# Point mutations in a minibinder designed against a Lactobacillaceae ribonuclease H

The target was ribonuclease H from Lactobacillaceae.

Target sequence: MAQKYYAVRKGKKPGIYRTWPETQNQVSGFSGAQYKSFATAAEANAFMKGQTAVKPTTKRRQATQPTTSPADADITVYTDGGSRNTGNVAGGHVRAEDKAAWAYRIELPDRVEKGSDGEFGATNNRMEIMAFQNALQHLVDLGVTDQKICFVLDSRYVLNAVTQGWLAGWKRRGWKRSAGPLANAELWQEVDRLLPQFAHLSYQWTKGHATNQGNVFVDHLLNETMDRMSGGSQTQMKAPVTPQTKATTTPKHGQTTAQSVADLSRSLQDFPFLDN

Starting binder sequence: DIKARIRALKKLLKDLKAEMKEAKKKYDRAVALGGGEGARAAFKAYEKMEELQQMIDGIEDMLKEAEAELAAQ

Modelled complex:
């Protein structure tokens, strides 16, 4: 039983191996190594062809502040970002061919709309901002900025940037960190342009939000997007997760960062690495 | 009070850096474990480290701004 198939898509000698030592010889010390283990040869072969690369998004969120709940809003928005950068972390760089994607789901009073797009060589944090920025832009395009809108965010980083004064601080400094350049500055500039157009924004942050239907939806959608991306490692059959309500996909771009004090103290208690 | 805010930011920064150190230890253990299980754990730890780095950067910016405000008083 515990028989495994180790698929090395990028390594010293790409191929499928049956033991970890063989696999380790191909990926140890190889910059940009790309490999994964599977229970079946069919799954390993699919990985070699650029199919599958199922990556669950880490979704541990906790509602810790008194904000408008989704039940009180006219419109509820879910956003998520994700990346497939397995095995490439020991140098600290995302490789140019690594897949990333963002997604949003907008629940309007009469329909659901969605959006997603992919980017090669992007970080998870960049995708989290992209999801938020593109959802804001789409809401503007729909002409609904005067309604009560609640964003359900699974990124503490994005939440704090927009609720704790970081955005204003970066703007005062000309879109720089005090210690150097601001990552994703052009995305944050666009968020700053969009936010004042909204009359009634509220935010819910929830830790460990994996079971929420909206967050599950955007997680599946962004993974479908990454599965369809060409040029890196893909050609994955789509997993249909779209509800039958009206949904519109709108691809978009952009990037930047920031955070808050009180909410961070509470969120630092949750460390998912060793959740037994 | 600006001095109280600076103290709070410094404490938060220290706590975030300690959490980063622990996340890095988990990453190193997961890489050493190897296999699919080790790769999944390493990826989770890396995503946490990336988020922590952005949070640290944001707090450092707030701290520098607060210190400059104090110095201007």
């Amino acid at each position: 039983m515990a028989q495994k198939y180790y698929a090395v898509r990028k390594g010293k000698k790409p191929g499928i191996y049956r033991t970890w030592p063989e696999t380790q010889n191909q990926v140890s010390g190889f910059s940009g190594a790309q490999y994964k283990s599977f229970a079946t040869a069919a799954e390993a072969n699919a990985f070699m062809k650029g199919q599958t690369a199922v990556k669950p998004t880490t979704k541990r969120r906790q509602a810790t502040q008194p904000t408008t709940s989704p039940a009180d809003a006219d419109i509820t928005v879910y956003t998520d970002g994700g990346s497939r950068n397995t095995g490439n972390v020991a140098g600290g760089h995302v490789r140019a061919e690594d897949k990333a994607a963002w997604a949003y789901r907008i629940e309007l009073p009469d329909r659901v709309e969605k959006g997603s797009d992919g980017e090669f060589g992007a970080t998870n944090n960049r995708m989290e901002i992209m999801a938020f920025q593109n959802a804001l832009q789409h809401l503007v395009d729909l002409g609904v900025t005067d309604q009560k809108i609640c964003f359900v965010l699974d990124s503490r980083y994005v939440l704090n940037a927009v609720t704790q004064g970081w955005l204003a601080g970066w703007k005062r400094r000309g879109w720089k960190r005090s210690a150097g350049p601001l990552a994703n500055a052009e995305l944050w500039q666009e968020v700053d342009r969009l936010l004042p157009q909204f009359a009634h924004l509220s935010y819910q942050w929830t830790k460990g939000h994996a079971t929420n239907q909206g967050n599950v939806f955007v997680d599946h959608l962004l993974n479908e997007t990454m599965d369809r991306m060409s040029g890196g490692s893909q050609t994955q059959m789509k997993a249909p997760v779209t509800p039958q309500t009206k949904a519109t996909t709108t691809p978009k771009h952009g990037q930047t960062t920031a955070q808050s004090v009180a909410d961070l103290s509470r969120s630092l208690q949750d460390f998912p690495f060793l959740d037994n | 009070d600006i001095k109280a805010r600076i103290r709070a930011l410094k404490k938060l920064l220290k706590d975030l850096k300690a959490e980063m150190k622990e996340a890095k230890k988990k990453y190193d253990r997961a890489v050493a474990l190897g296999g699919g299980e080790g790769a999944r754990a390493a990826f989770k730890a890396y995503e946490k480290m990336e988020e922590l780095q952005q949070m640290i950067d944001g707090i450092e910016d707030m701290l520098k701004e607060a210190e400059a405000e104090l110095a201007a008083q």

All structures and effects on binding described here were computational predictions, and none was measured.

## A45V

After A45V, the predicted affinity for the target was lower than that of the starting design, which served as the initial baseline. The mutation placed a β-branched side chain in helix 2 of the binder. Neither design could be placed reliably on the target, so no contact explained the decline. Valine favors helices less than alanine does, which may have contributed. The mutation was not kept.

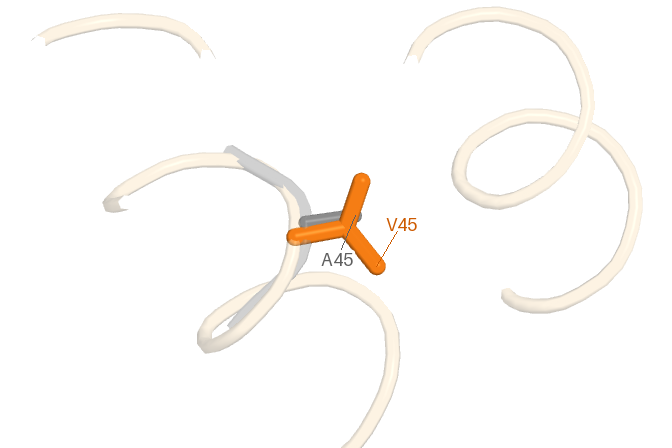
Close-up of A45V with the old binder laid onto the new pose, showing the old side chain in gray and the new one in orange, with no target residue (blue in such views) near enough to be drawn. Here and below, any dashes link polar atoms that lie close in one sampled model; the text goes by what most predictions agree on, which may be fewer bonds.

## G35F

The G35F variant appeared to have a lower computed affinity than the baseline. Position 35 lay in a loop of the binder, and the binding mode was uncertain with either residue. Glycine can adopt backbone angles that are costly for other amino acids, so phenylalanine may have strained the turn. G35 was retained.

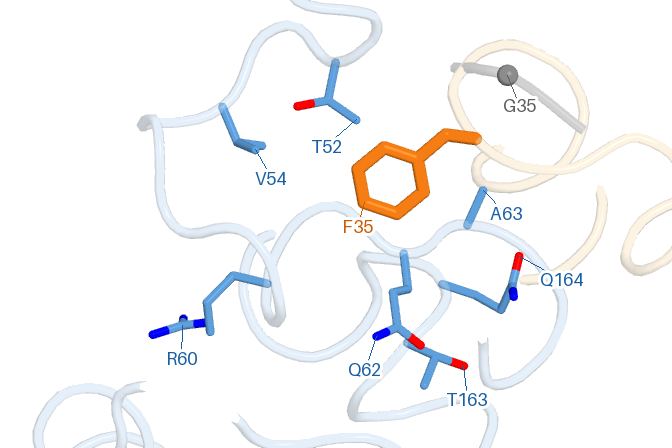
G35F, with the old binder laid onto the new pose, alongside target residues including T52, V54, R60, Q62 and Q164.

## K64T

When K64T was introduced into the baseline, predicted binding held roughly steady. The mutation exchanged a long, positively charged side chain late in helix 2 for a short, neutral one. The binder had no well-defined position on the target before or after, leaving no contacts to compare. The baseline kept K64.

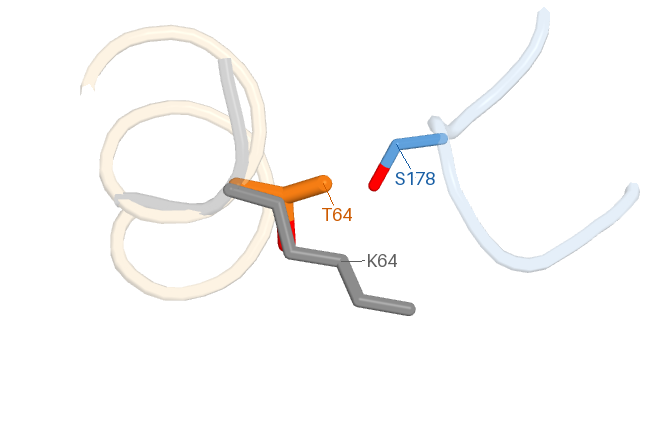
K64T and target residue S178, with the old binder superposed on the new pose.

## A23V+D61R

With A23V+D61R in place, the binder was expected to bind the target less well. A23V added bulk in helix 1, and D61R reversed a charge in helix 2. The arrangement of the complex remained unresolved, and this variant alone could not show how much each mutation contributed. The pair was not carried forward.

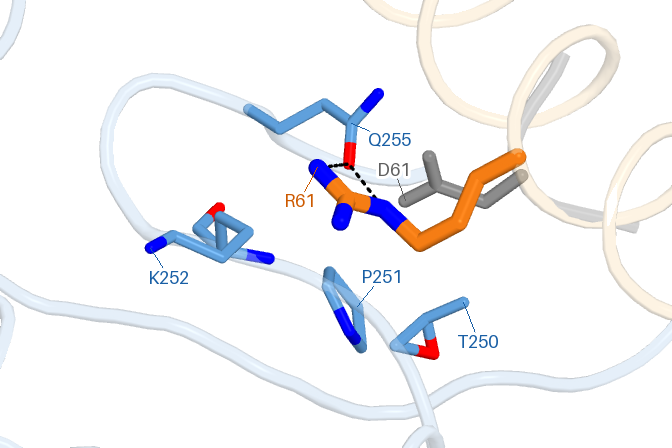
D61R and target residues T250, P251, K252 and Q255, with the old binder laid onto the new pose.

## A23V

The effect of A23V alone was to reduce modelled binding relative to the baseline. No dependable contacts were available for either residue, although a branched side chain might have destabilized or crowded helix 1. Because A23V was unfavorable by itself, the preceding decline could not be assigned to D61R. A23 was retained.

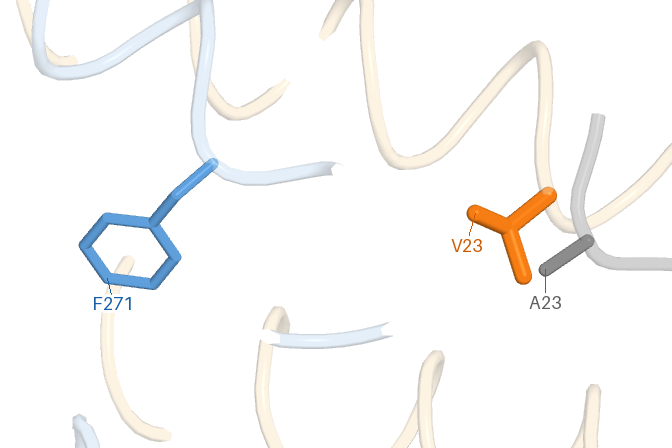
Close-up of A23V with target residue F271.

## A45F

After A45F, the computed affinity was lower than that of the baseline. The binder's placement again stayed uncertain, so contacts offered no explanation. Both valine and phenylalanine had fared worse than alanine at this helix 2 position, suggesting a preference for a small, helix-favoring residue. The baseline was unchanged.

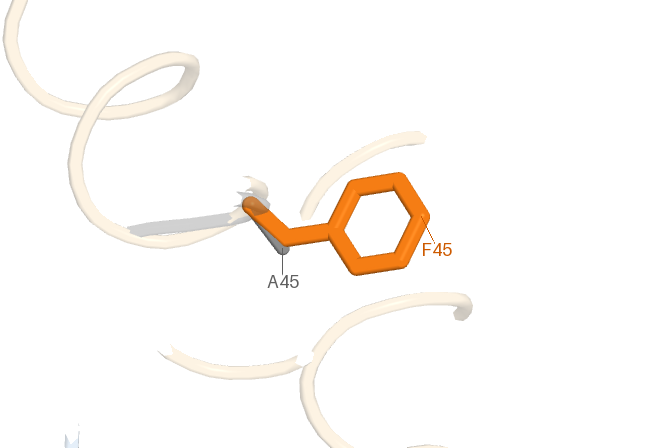
A45F, with the old binder superposed on the new pose and no target residue close enough to be drawn.

## Y46H

The predicted affinity of the Y46H variant seemed about the same as that of the baseline. Unlike the baseline, however, this variant took up a defined position on the target. Binder H46, in helix 2, lay against target loop residues G92 and H93 and formed a hydrogen bond to the G92 backbone. Exposed loop backbone is a natural partner for a polar ring, but these contacts brought no clear advantage, and Y46 was kept.

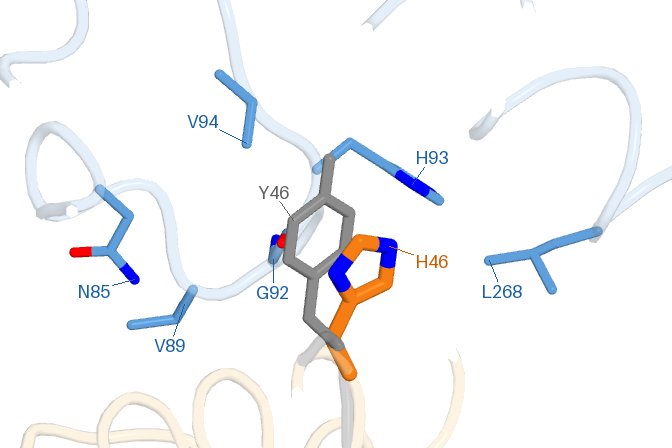
Y46H with target residues N85, V89, G92, H93, V94 and L268.

## Y46F

When Y46F was introduced into the baseline, modelled binding declined. The mutation removed only the tyrosine hydroxyl, and neither design gave a trustworthy picture of the interface. Since histidine had been tolerated and phenylalanine was not, position 46 may have preferred a ring bearing a polar group. Tyrosine again remained.

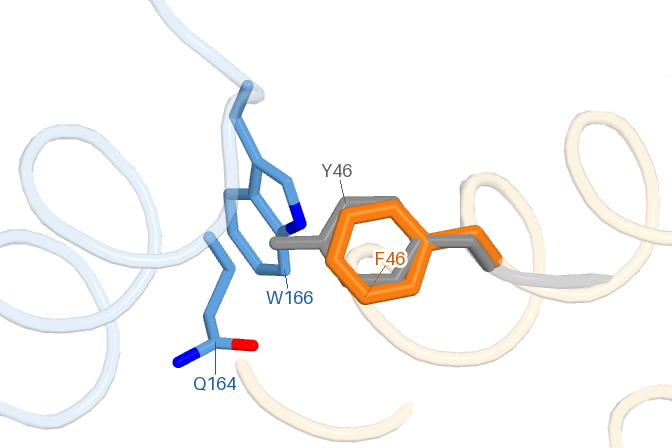
Y46F and target residues Q164 and W166, with the old binder laid onto the new pose.

## D61A

With D61A in place, the binder was predicted to bind more weakly than the baseline. Alanine removed a carboxylate from helix 2, and with it the capacity for side-chain salt bridges and hydrogen bonds. That loss may have mattered, but no target partner could be identified because both complexes were poorly defined. D61 was retained.

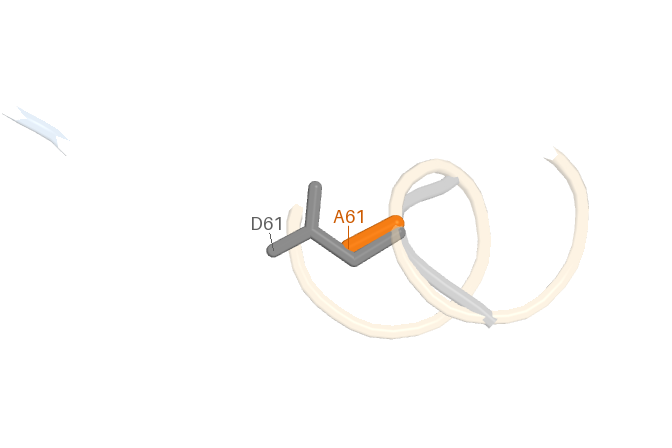
D61A, with the old binder laid onto the new pose and no target residue near enough to be shown.

## F43R

The effect of F43R was to improve predicted binding greatly relative to the baseline. With phenylalanine at this helix 2 position, the binder had no reliable placement. With arginine, it settled on the target, and binder R43 rested against target N85.

N85 belonged to a largely polar target loop that also included R84 and N88. Arginine offers a flexible stalk for packing and a tip that can donate hydrogen bonds or remain solvated, which plausibly suited this surface better than a hydrophobic ring. Simple charge attraction was a less likely explanation, since target R84 was also positive. The F43R variant became the baseline.

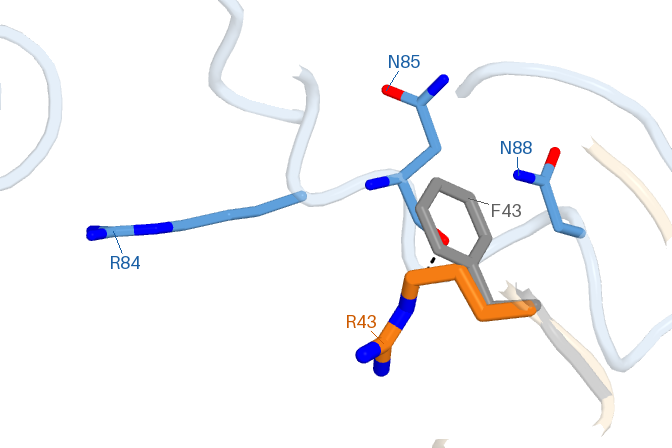
F43R and target residues R84, N85 and N88, with the old binder superposed on the new pose.

## L12Q

After L12Q, the predicted affinity was higher than that of the F43R baseline. Neither leucine nor glutamine at this helix 1 position made persistent contact with the target. The binder nevertheless shifted, bringing its M20 and M49 against target F273 and its D61 against target R173.

The benefit therefore appeared to be indirect. A polar residue at position 12 may have altered how the binder's helices sat together, letting the flexible methionines meet an aromatic ring, but the contacts did not establish a mechanism. L12Q was carried forward with F43R.

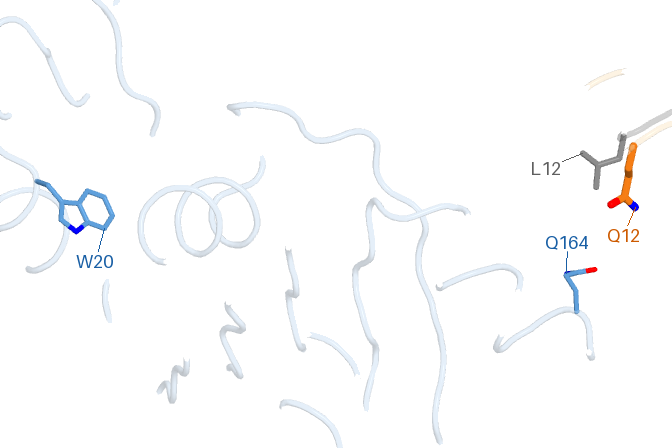
Close-up of L12Q with target residues W20 and Q164.

## V31I

The V31I variant appeared to have much the same computed affinity as the L12Q+F43R baseline. Binder V31, in helix 1, only grazed target V89, whereas the longer isoleucine packed against it. The pairing was chemically compatible, but the added hydrophobic contact was perhaps too small to matter. V31 was kept.

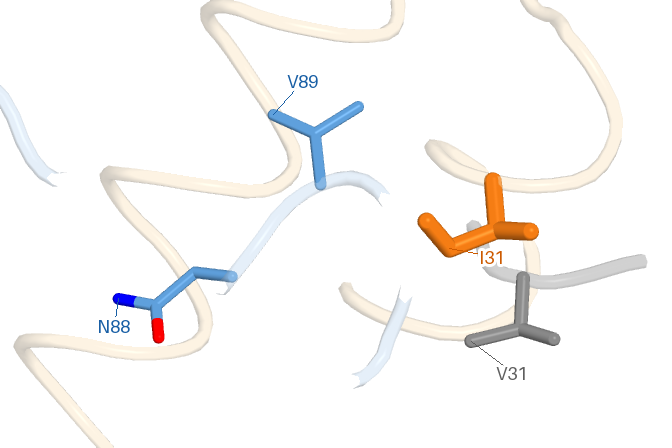
V31I with target residues N88 and V89.

## L52V+I59K

When L52V+I59K was introduced into the baseline, predicted binding declined sharply. Both mutations lay in helix 2, where binder L52 had made only glancing contact with target R156 and binder I59 had packed against target W166. The variant could no longer be positioned on the target with confidence.

Replacing isoleucine with a charged lysine may have disrupted hydrophobic packing on the tryptophan, while valine at position 52 may have weakened the helix or its packing within the binder. Neither mutation was tested alone, so their effects could not be separated. Both were discarded.

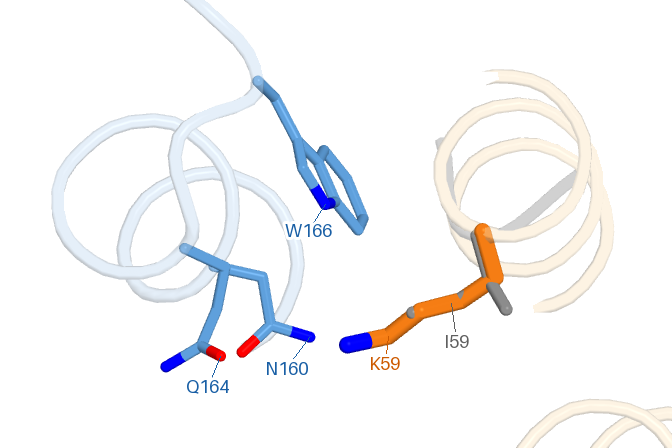
I59K and target residues N160, Q164 and W166, with the variant laid onto the earlier design's pose.

## E47N+D57Y

With E47N+D57Y in place, the binder was expected to bind the target better than the baseline did. Both mutations removed negative charge from helix 2. Binder E47 had formed a hydrogen bond to target S83, whereas the shorter N47 bonded to target N85, and both packed against target N124. Binder D57 had engaged target R177 through packing, a salt bridge and a hydrogen bond from its own backbone. Y57 kept only the packing, a role that suits an aromatic ring beside arginine.

The binder also shifted. Its Y27 and R43 gained hydrogen bonds to the target backbone at G87 and N85, respectively, and its E50 gained one to target T123. Meanwhile, binder M49 lost contact with target F273, and binder D61 lost its salt bridge to target R177 and its packing against target S178. The new hydrogen bonds may have outweighed these losses, but neither mutation could be credited individually. Both were carried forward.

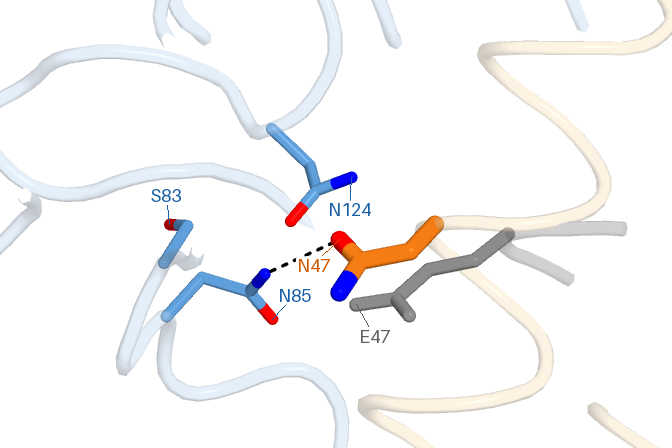
E47N with target residues S83, N85 and N124.

## L12Q+F43R+E47N+D57Y

The highest-ranked design of the series carried L12Q+F43R+E47N+D57Y. It was predicted to bind far better than the starting design, and its interface was modelled with confidence.

Final binder sequence: DIKARIRALKKQLKDLKAEMKEAKKKYDRAVALGGGEGARAARKAYNKMEELQQMIYGIEDMLKEAEAELAAQ

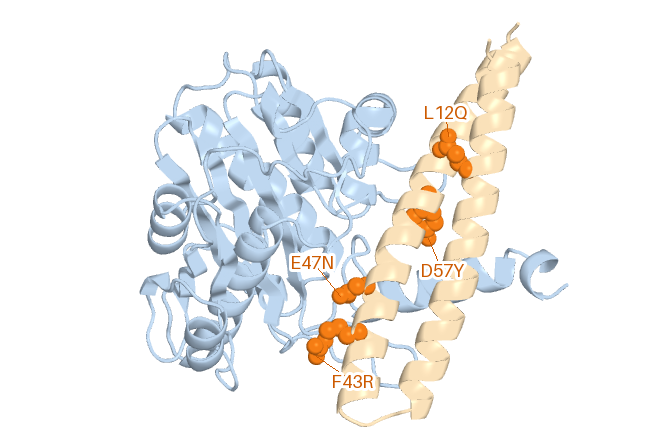
The whole final complex, with the target in pale blue, the binder in pale orange and the side chains of L12Q, F43R, E47N and D57Y as orange spheres.

## What the predictions favored for this target

The predictions favored hydrogen-bonding side chains opposite the target loop spanning R84 to H93 and the nearby T123 to N125 segment. Arginine at binder position 43 gave the largest gain from a single mutation and, together with binder N47, bonded to target N85. Binder Y27 bonded to the target backbone at G87, V89 and G92, while binder E50 engaged target T123, N124 and N125. The small binder residues A39 and A42 fitted against target N88, and binder Y46 packed against target N85, G92, H93 and L264.

Farther along helix 2, the favored design presented hydrophobic side chains, with binder M55, I59 and M62 gathered around target W166. Target arginines were met by acidic or aromatic residues: binder E19, D61 and E65 formed salt bridges with target R156, R173 and R172, respectively, and binder Y57 lay against target R177. In helix 1, the long side chains of binder K17, K21 and K24 covered target F271, L274 and L268. Most of these positions were never varied, so their roles rested on the modelled structure alone. Away from the persistent contacts, glutamine was preferred to leucine at binder position 12.

In the binder, the predictions disfavored phenylalanine at positions 43 and 46, larger hydrophobic replacements for A23, G35 and A45, and alanine in place of D61, although these comparisons involved designs of uncertain placement. Once the interface was defined, the clearest change to avoid was L52V+I59K, which shortened a helix 2 side chain and put a charge at a position facing target W166.